The starting design was a 93-residue minibinder that sat mainly with its third and fourth helices against the target, a predicted metal-binding, possibly nucleic acid-binding protein from Bacteroidales.

Target sequence: MNCKIGIRGLSNGEHPFHFKVDGSFFEAYESDTVSDAELDINVLITKEPGRMSLDLGITGDVTVKCDRCLADLKIPVDIQVPFSVMFSSYAEDAEEGVSDEVILLDGSSSEIDLGQIIYDYVNLSLPIKKVHPDGECDPEMMEKLKDILK

Starting binder: GALDEYLTPEEREEYERLLREAERGDREAARRFAQLRRRAMRRGGPRARRLGAFYDRKVRELLREVDDPEEFARRFRDLDDEFLQHLRQLRRQ

Modelled complex:
């Protein structure tokens, strides 16, 4: 699963990118929580003289286990995060008046790797307690749990 | 506490004061608490920085959505509990 975007030689202006992320991405990150996923990643890089920004959109669903019934639970994901893209010599200047996230790159970087960012934001977006809506848990699993709780 | 490795002694005292005030529903204390926490988390690297920024945004959203002090206090405490859970997971490696 390749979440890298090549940035060498980008002209000034807007550059859209799109790719998909599935369960193999989360398997590669050894996620204890996300077992499957169907995510669209939309990236807009805007390059201006002396400035580069990246708008990240993550939309779709992930699959986890319900904390109540242990059956599969799909959780919708809709994340929009603006980033400033900075080279390492600008790191200290980037903190002045900027509240958005920053992607720091080496001066030699020819690509941006979004993998860890996508993984972290998806995990942060999930509720701590992950349960089906009331009455939508798997009835067979709920019956098995009643037997265990005896 | 949980942010001791990110805070100076002076910042820790302010952090604890702001937390107590925000937990009682003080909206300005909550805003300043989230800002201080975000600033401190920058010292922990990119993943900690993301965590701090994410929850600073959540507190700002809560400030826009909720005027009632008792409801604000309850939801603020929930957000801080969520933050601490994510912080513990981050530290587990």
């Amino acid at each position: 699963m390749n979440c890298k975007i090549g940035i060498r030689g980008l002209s000034n202006g807007e550059h859209p990118f799109h790719f998909k992320v599935d369960g193999s991405f989360f398997e590669a990150y050894e996620s204890d929580t996300v077992s499957d996923a169907e995510l669209d990643i939309n990236v807009l890089i805007t390059k201006e003289p002396g400035r580069m920004s990246l708008d990240l959109g993550i939309t779709g669903d992930v699959t986890v286990k319900c904390d109540r019934c242990l059956a599969d639970l799909k959780i919708p994901v809709d994340i929009q995060v603006p980033f400033s893209v900075m080279f390492s010599s600008y790191a200290e200047d980037a903190e002045e008046g900027v509240s958005d996230e920053v992607i720091l790159l080496d001066g030699s970087s020819s690509e941006i790797d979004l993998g860890q960012i996508i993984y972290d934001y998806v995990n942060l977006s999930l509720p701590i307690k992950k349960v089906h809506p009331d009455g939508e848990c798997d009835p067979e699993m709920m019956e098995k749990l009643k037997d265990i709780l005896k | 506490g949980a942010l001791d490795e990110y805070l100076t002694p002076e910042e820790r005292e302010e952090y604890e004061r702001l937390l107590r005030e925000a937990e009682r529903g003080d909206r300005e204390a909550a805003r300043r608490f989230a800002q201080l926490r975000r600033r401190a988390m920058r010292r922990g690297g990119p993943r900690a920085r993301r965590l701090g920024a994410f929850y600073d945004r959540k507190v700002r959203e809560l400030l826009r959505e909720v005027d009632d002090p008792e409801e604000f206090a309850r939801r603020f405490r929930d957000l801080d509990d969520e933050f601490l859970q994510h912080l513990r997971q981050l530290r587990r490696q």

Every structure and binding effect described here was computed, not measured.

From binder helix 3, R47 and R50 formed salt bridges with target D120. R50 also lay against target E101, I117 and Y121, while binder F54 covered Y121 and L124. On helix 4, E82, Q85 and H86 gathered around target I128, and on helix 2, R38 hydrogen-bonded to the backbone of target S99.

## Candidate 1: E82->Y

The interaction made by the E82->Y variant was predicted to lose strength against the starting design. The helix 4 glutamate had rested on target I128. The tyrosine version could not be placed reliably, so no new contacts explained the loss.

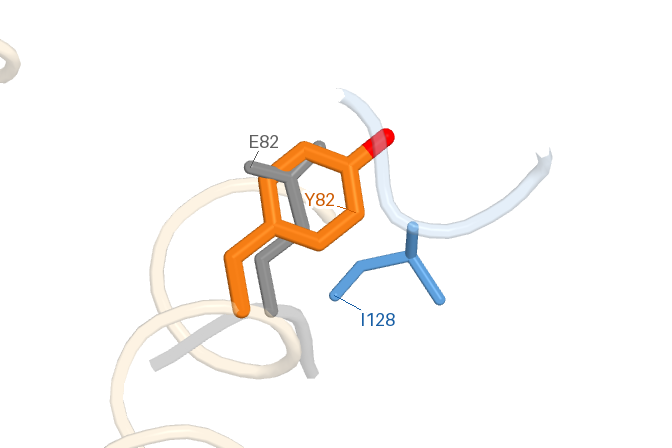
E82->Y beside target I128, with the old side chain gray, the new one orange and target residues blue. Dashes in these pictures mark polar contacts in a single prediction; the discussion ignores those that don't recur across predictions.

## Candidate 2: Q85->N

Q85->N left the modelled complex about as stable as before. The shorter amide only grazed target I128, suggesting that glutamine's contact there contributed little. The starting design remained the current lead.

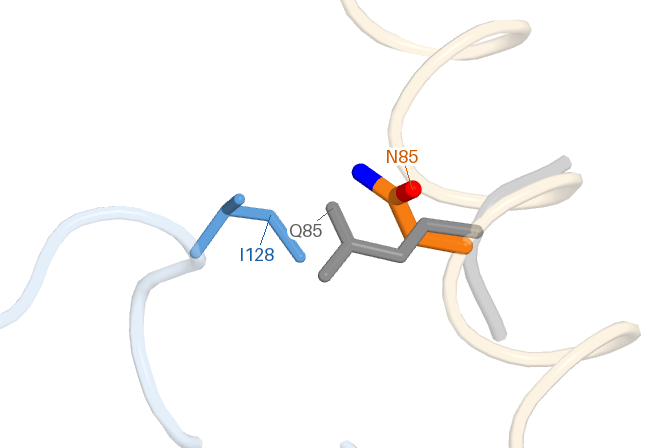
Q85->N beside target I128.

## Candidate 3: R50->K

The binder bearing R50->K was predicted to engage the target far less tightly than the current lead. Arginine had paired with target D120 while lying along I117 and Y121, and lysine gave no dependable arrangement. Positive charge alone was apparently not enough.

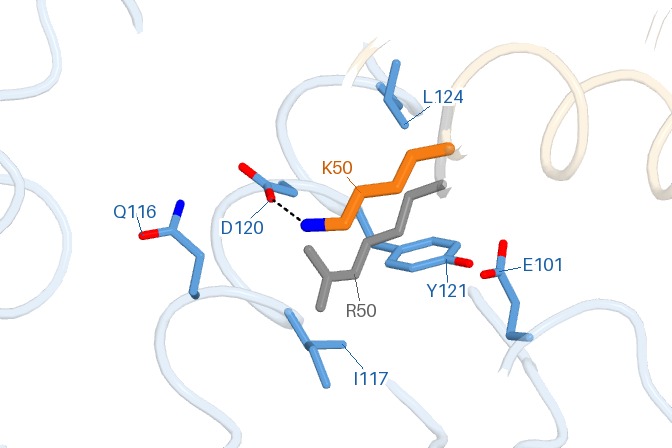
R50->K among target E101, I117, D120 and Y121.

## Candidate 4: H86->L

With H86->L, the computed interaction lost a great deal of strength. Histidine had spanned target L124 and I128 from helix 4. Leucine might seem suited to those hydrophobic neighbours, but its binding geometry was uncertain. The ring's shape or polarity may have mattered.

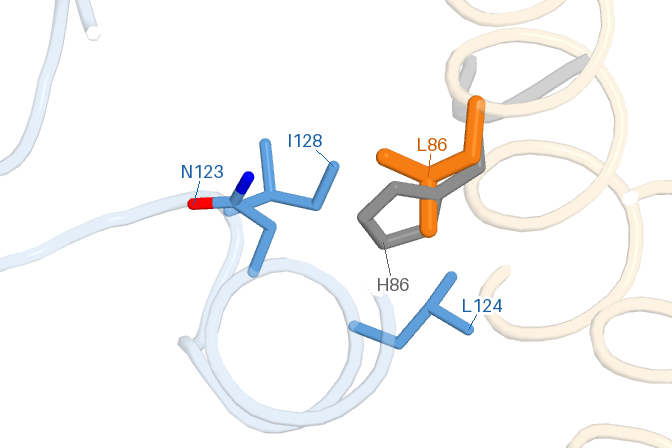
H86->L near target N123, L124 and I128.

## Candidate 5: A53->Y

A53->Y stabilized the predicted complex. On helix 3, alanine had scarcely reached target E101, whereas tyrosine lay against both D100 and E101, plausibly filling unused space. Binder R49 gained a salt bridge to target E95 and R50 settled against target D120, although E82 left target I128. This became the current lead.

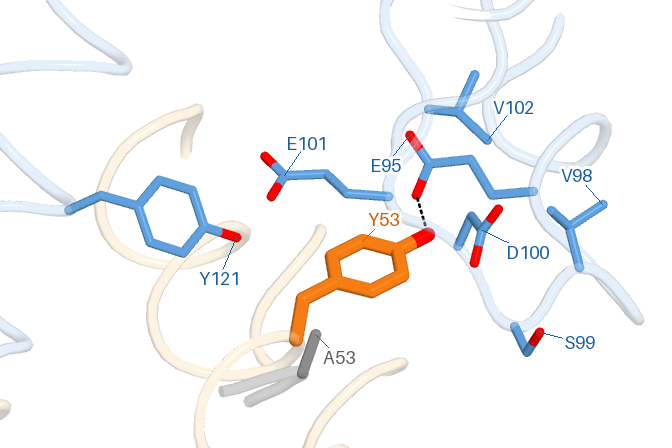
A53->Y facing target D100, E101 and Y121.

## Candidate 6: R50->Q

The binder carrying R50->Q was expected to hold the target less tightly than the current lead. Glutamine still touched target D120, but lost arginine's salt bridges to E101 and D120 and its packing against I117 and Y121. A polar amide without a good partner may have been costly here.

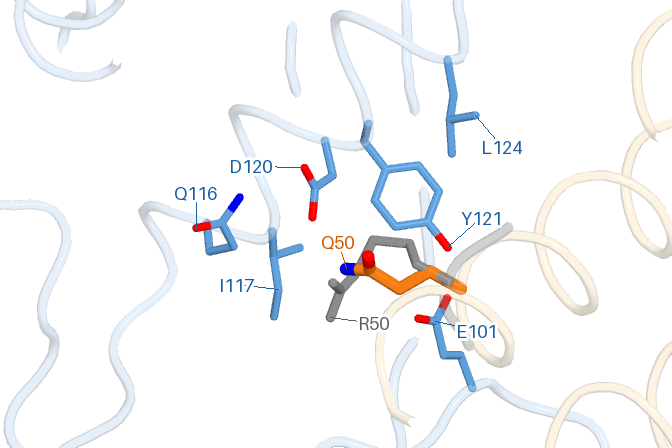
R50->Q among target E101, I117, D120 and Y121.

## Candidate 7: Y53->N

The Y53->N variant roughly kept the predicted strength of the current lead. Asparagine traded the ring's packing against target D100 and E101 for a hydrogen bond to E101, which may have compensated. Tyrosine was retained.

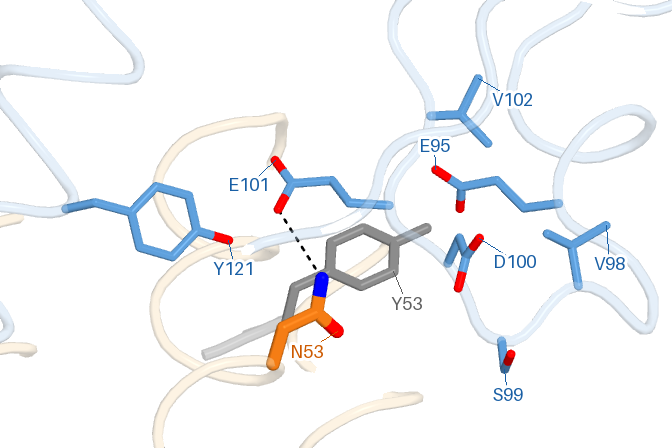
Y53->N facing target D100 and E101.

## Candidate 8: F54->G

F54->G destabilized the modelled complex. Glycine gave up the ring's contacts with target Y121 and L124, though binder R38 gained backbone hydrogen bonds to target V98 and D100. Lost hydrophobic cover was a likely cost, and glycine may also have loosened helix 3.

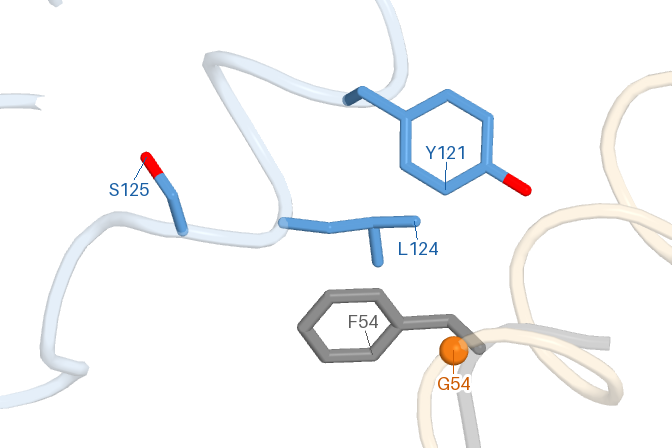
F54->G near target Y121, L124 and S125.

## Candidate 9: R39->F

The binder bearing R39->F was predicted to engage about as tightly as the current lead. Neither side chain made lasting contact with the target from this helix 2 position, and the edit was not kept.

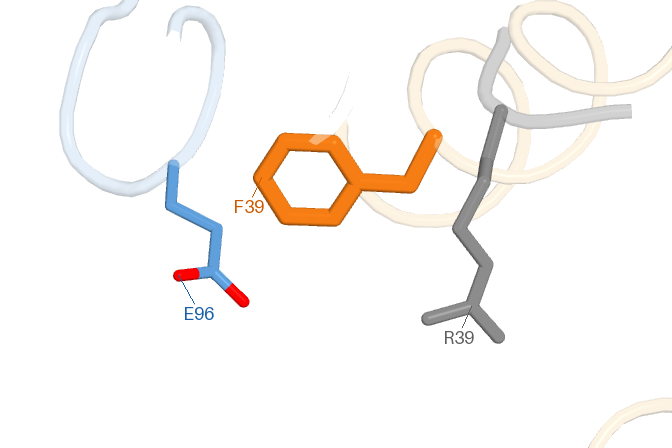
R39->F shown with target E96.

## Candidate 10: R47->H

The computed interaction held about the same strength after R47->H. Histidine replaced the salt bridge to target D120 with a hydrogen bond, so a full charge seemed unnecessary. The current lead kept arginine.

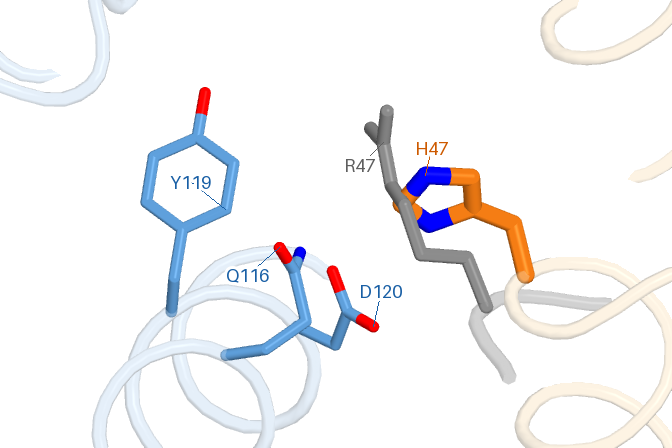
R47->H near target Q116, Y119 and D120.

## Candidate 11: Y53->M

Y53->M made the predicted complex less stable. Methionine still lay against target D100 and E101, and binder E82 regained target I128, but R50 lost its packing against target D120. This acidic patch may prefer a side chain able to donate a hydrogen bond, which methionine cannot do.

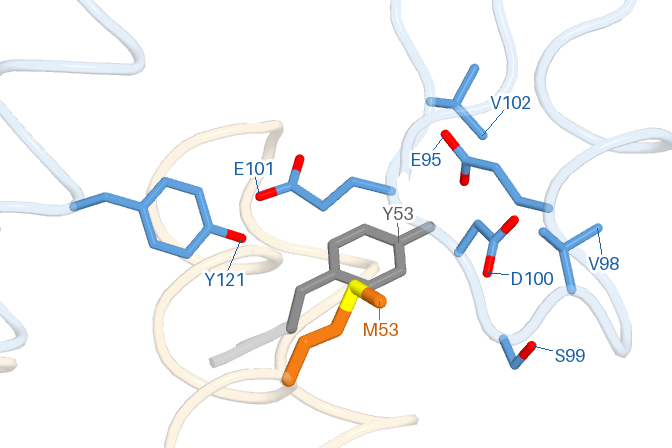
Y53->M facing target D100 and E101.

## Candidate 12: R50->A

With R50->A, the binder was modelled as engaging about as tightly as the current lead. Alanine lost the salt bridges and touched only target Y121. However, binder Y53 gained contact with target V81 and Y121, and R38 bonded to the backbone of target D100. A small residue perhaps let its neighbours compensate. The edit was not carried forward.

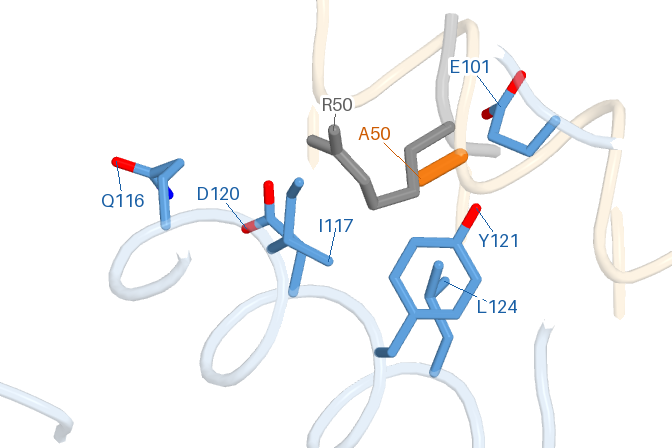
R50->A among target E101, D120 and Y121.

## Candidate 13: F54->V

The F54->V interaction roughly matched the current lead in predicted strength. Valine kept target Y121 but lost L124. Binder R49 took over from R50 in pairing with target E101, and R38 gained backbone hydrogen bonds. Partial hydrophobic cover appeared sufficient, though phenylalanine stayed.

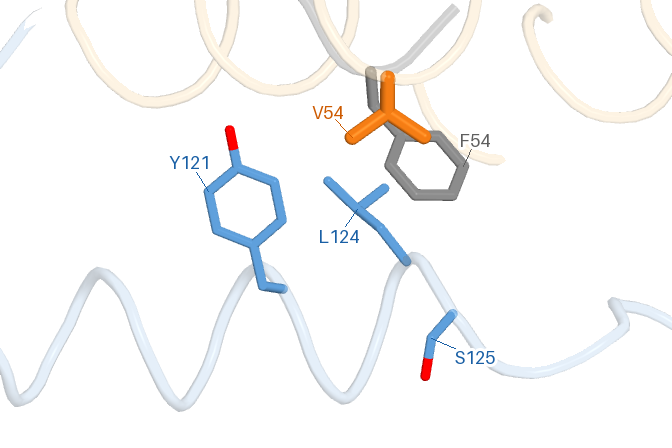
F54->V near target Y121 and L124.

## Candidate 14: R50->Y

R50->Y severely destabilized the computed complex. Arginine had fitted among target E101, I117, D120 and Y121, but no trustworthy placement emerged with tyrosine. Crowding by the rigid ring was possible, with no contacts to confirm it.

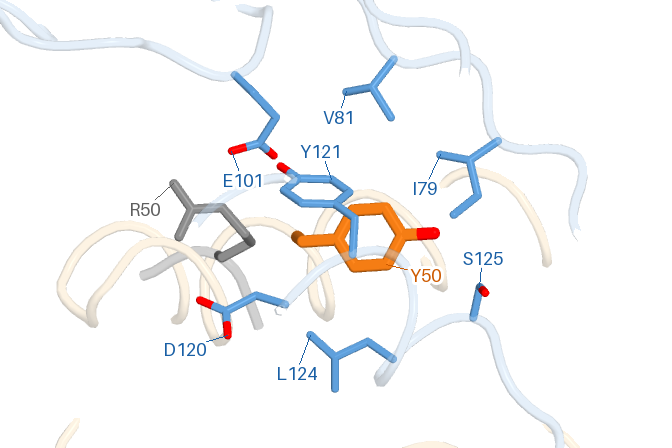
R50->Y shown with target V81, E101, D120 and Y121.

## Candidate 15: R47->D

The binder bearing R47->D was expected to bind about as tightly as the current lead, which it did not replace. The salt bridge to target D120 gave way to neighbouring negative charges, and binder R50 lost its packing against target E101. The contacts did not explain this tolerance.

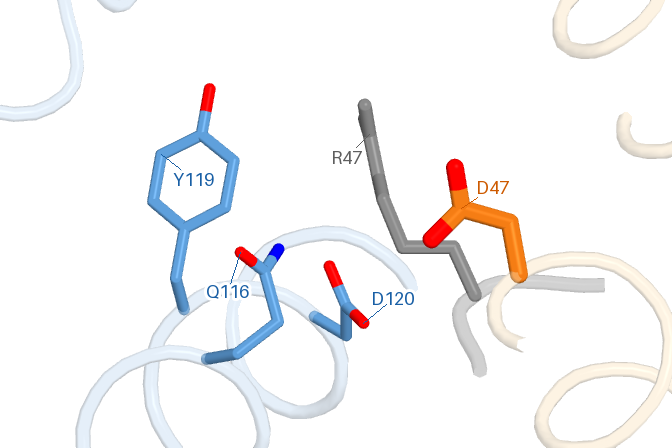
R47->D near target Q116 and D120.

## Candidate 16: R47->M

The predicted interaction kept roughly its strength with R47->M. Methionine exchanged the salt bridge for packing against target D120 and L124. Arginine stayed, but the position seemed largely indifferent to charge.

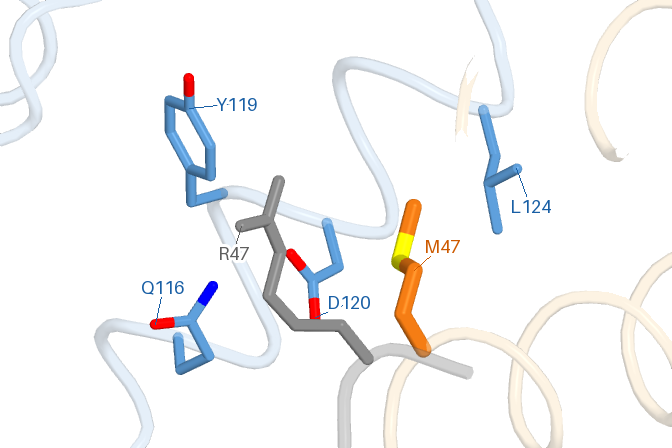
R47->M near target D120 and L124.

## Candidate 17: R60->T

R60->T stabilized the modelled complex. The helix 3 arginine had only brushed target S99, and threonine made no lasting contact, so the benefit was probably indirect. Binder Y53 gained target V81 and Y121, and R38 bonded to the backbone of target D100, while R50 released target E101. Similar shifts had accompanied R50->A without a gain, so they were at most a partial explanation. T60 joined Y53 in the current lead.

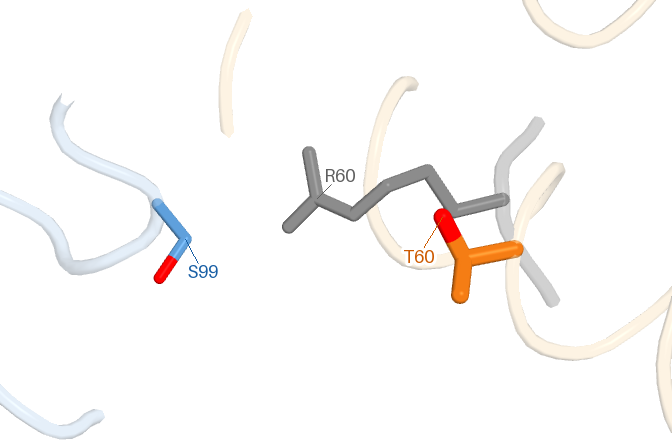
R60->T beside target S99.

## Candidate 18: Q85->V

The binder bearing Q85->V was predicted to engage the target more tightly than the current lead. Both side chains rested on target I128, but compact, nonpolar valine probably suited the isoleucine better than a flexible amide did. The edit was kept.

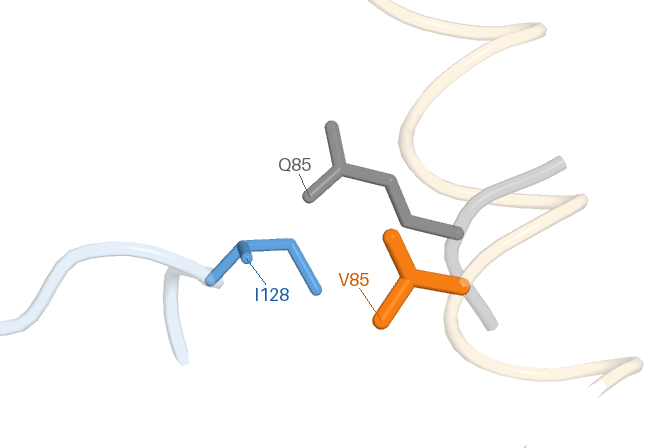
Q85->V beside target I128.

## The final design and what the target wants

The best design combined A53->Y + R60->T + Q85->V. It was predicted to bind far better than the start, with a confidently modelled interface.

Final binder: GALDEYLTPEEREEYERLLREAERGDREAARRFAQLRRRAMRRGGPRARRLGYFYDRKVTELLREVDDPEEFARRFRDLDDEFLVHLRQLRRQ

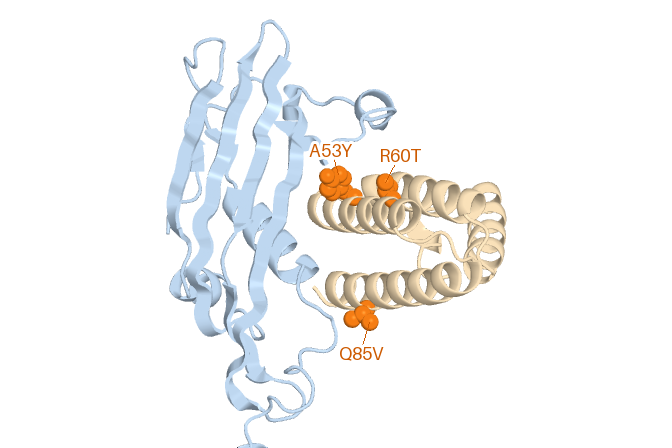
The final complex, with the target pale blue, the binder pale orange and side chains that differ from the start as orange spheres.

The predictions favored covering the target's hydrophobic stretch of Y121, L124 and I128. On the binder, that meant a hydrophobic side chain at 54 (phenylalanine or valine), valine at 85 and the original histidine at 86. Facing target D100 and E101, binder position 53 did best with a polar-ended side chain, tyrosine or asparagine. At the edge of the interface, threonine was preferred to arginine at 60.

Salt bridges to target D120 mattered less than their appearance suggested. Binder position 47 accepted every replacement tried, while 50 was selective, accommodating arginine or, with Y53 present, alanine. The predictions argued against lysine, glutamine or tyrosine at 50, methionine or alanine at 53, glycine at 54, tyrosine at 82 and leucine at 86.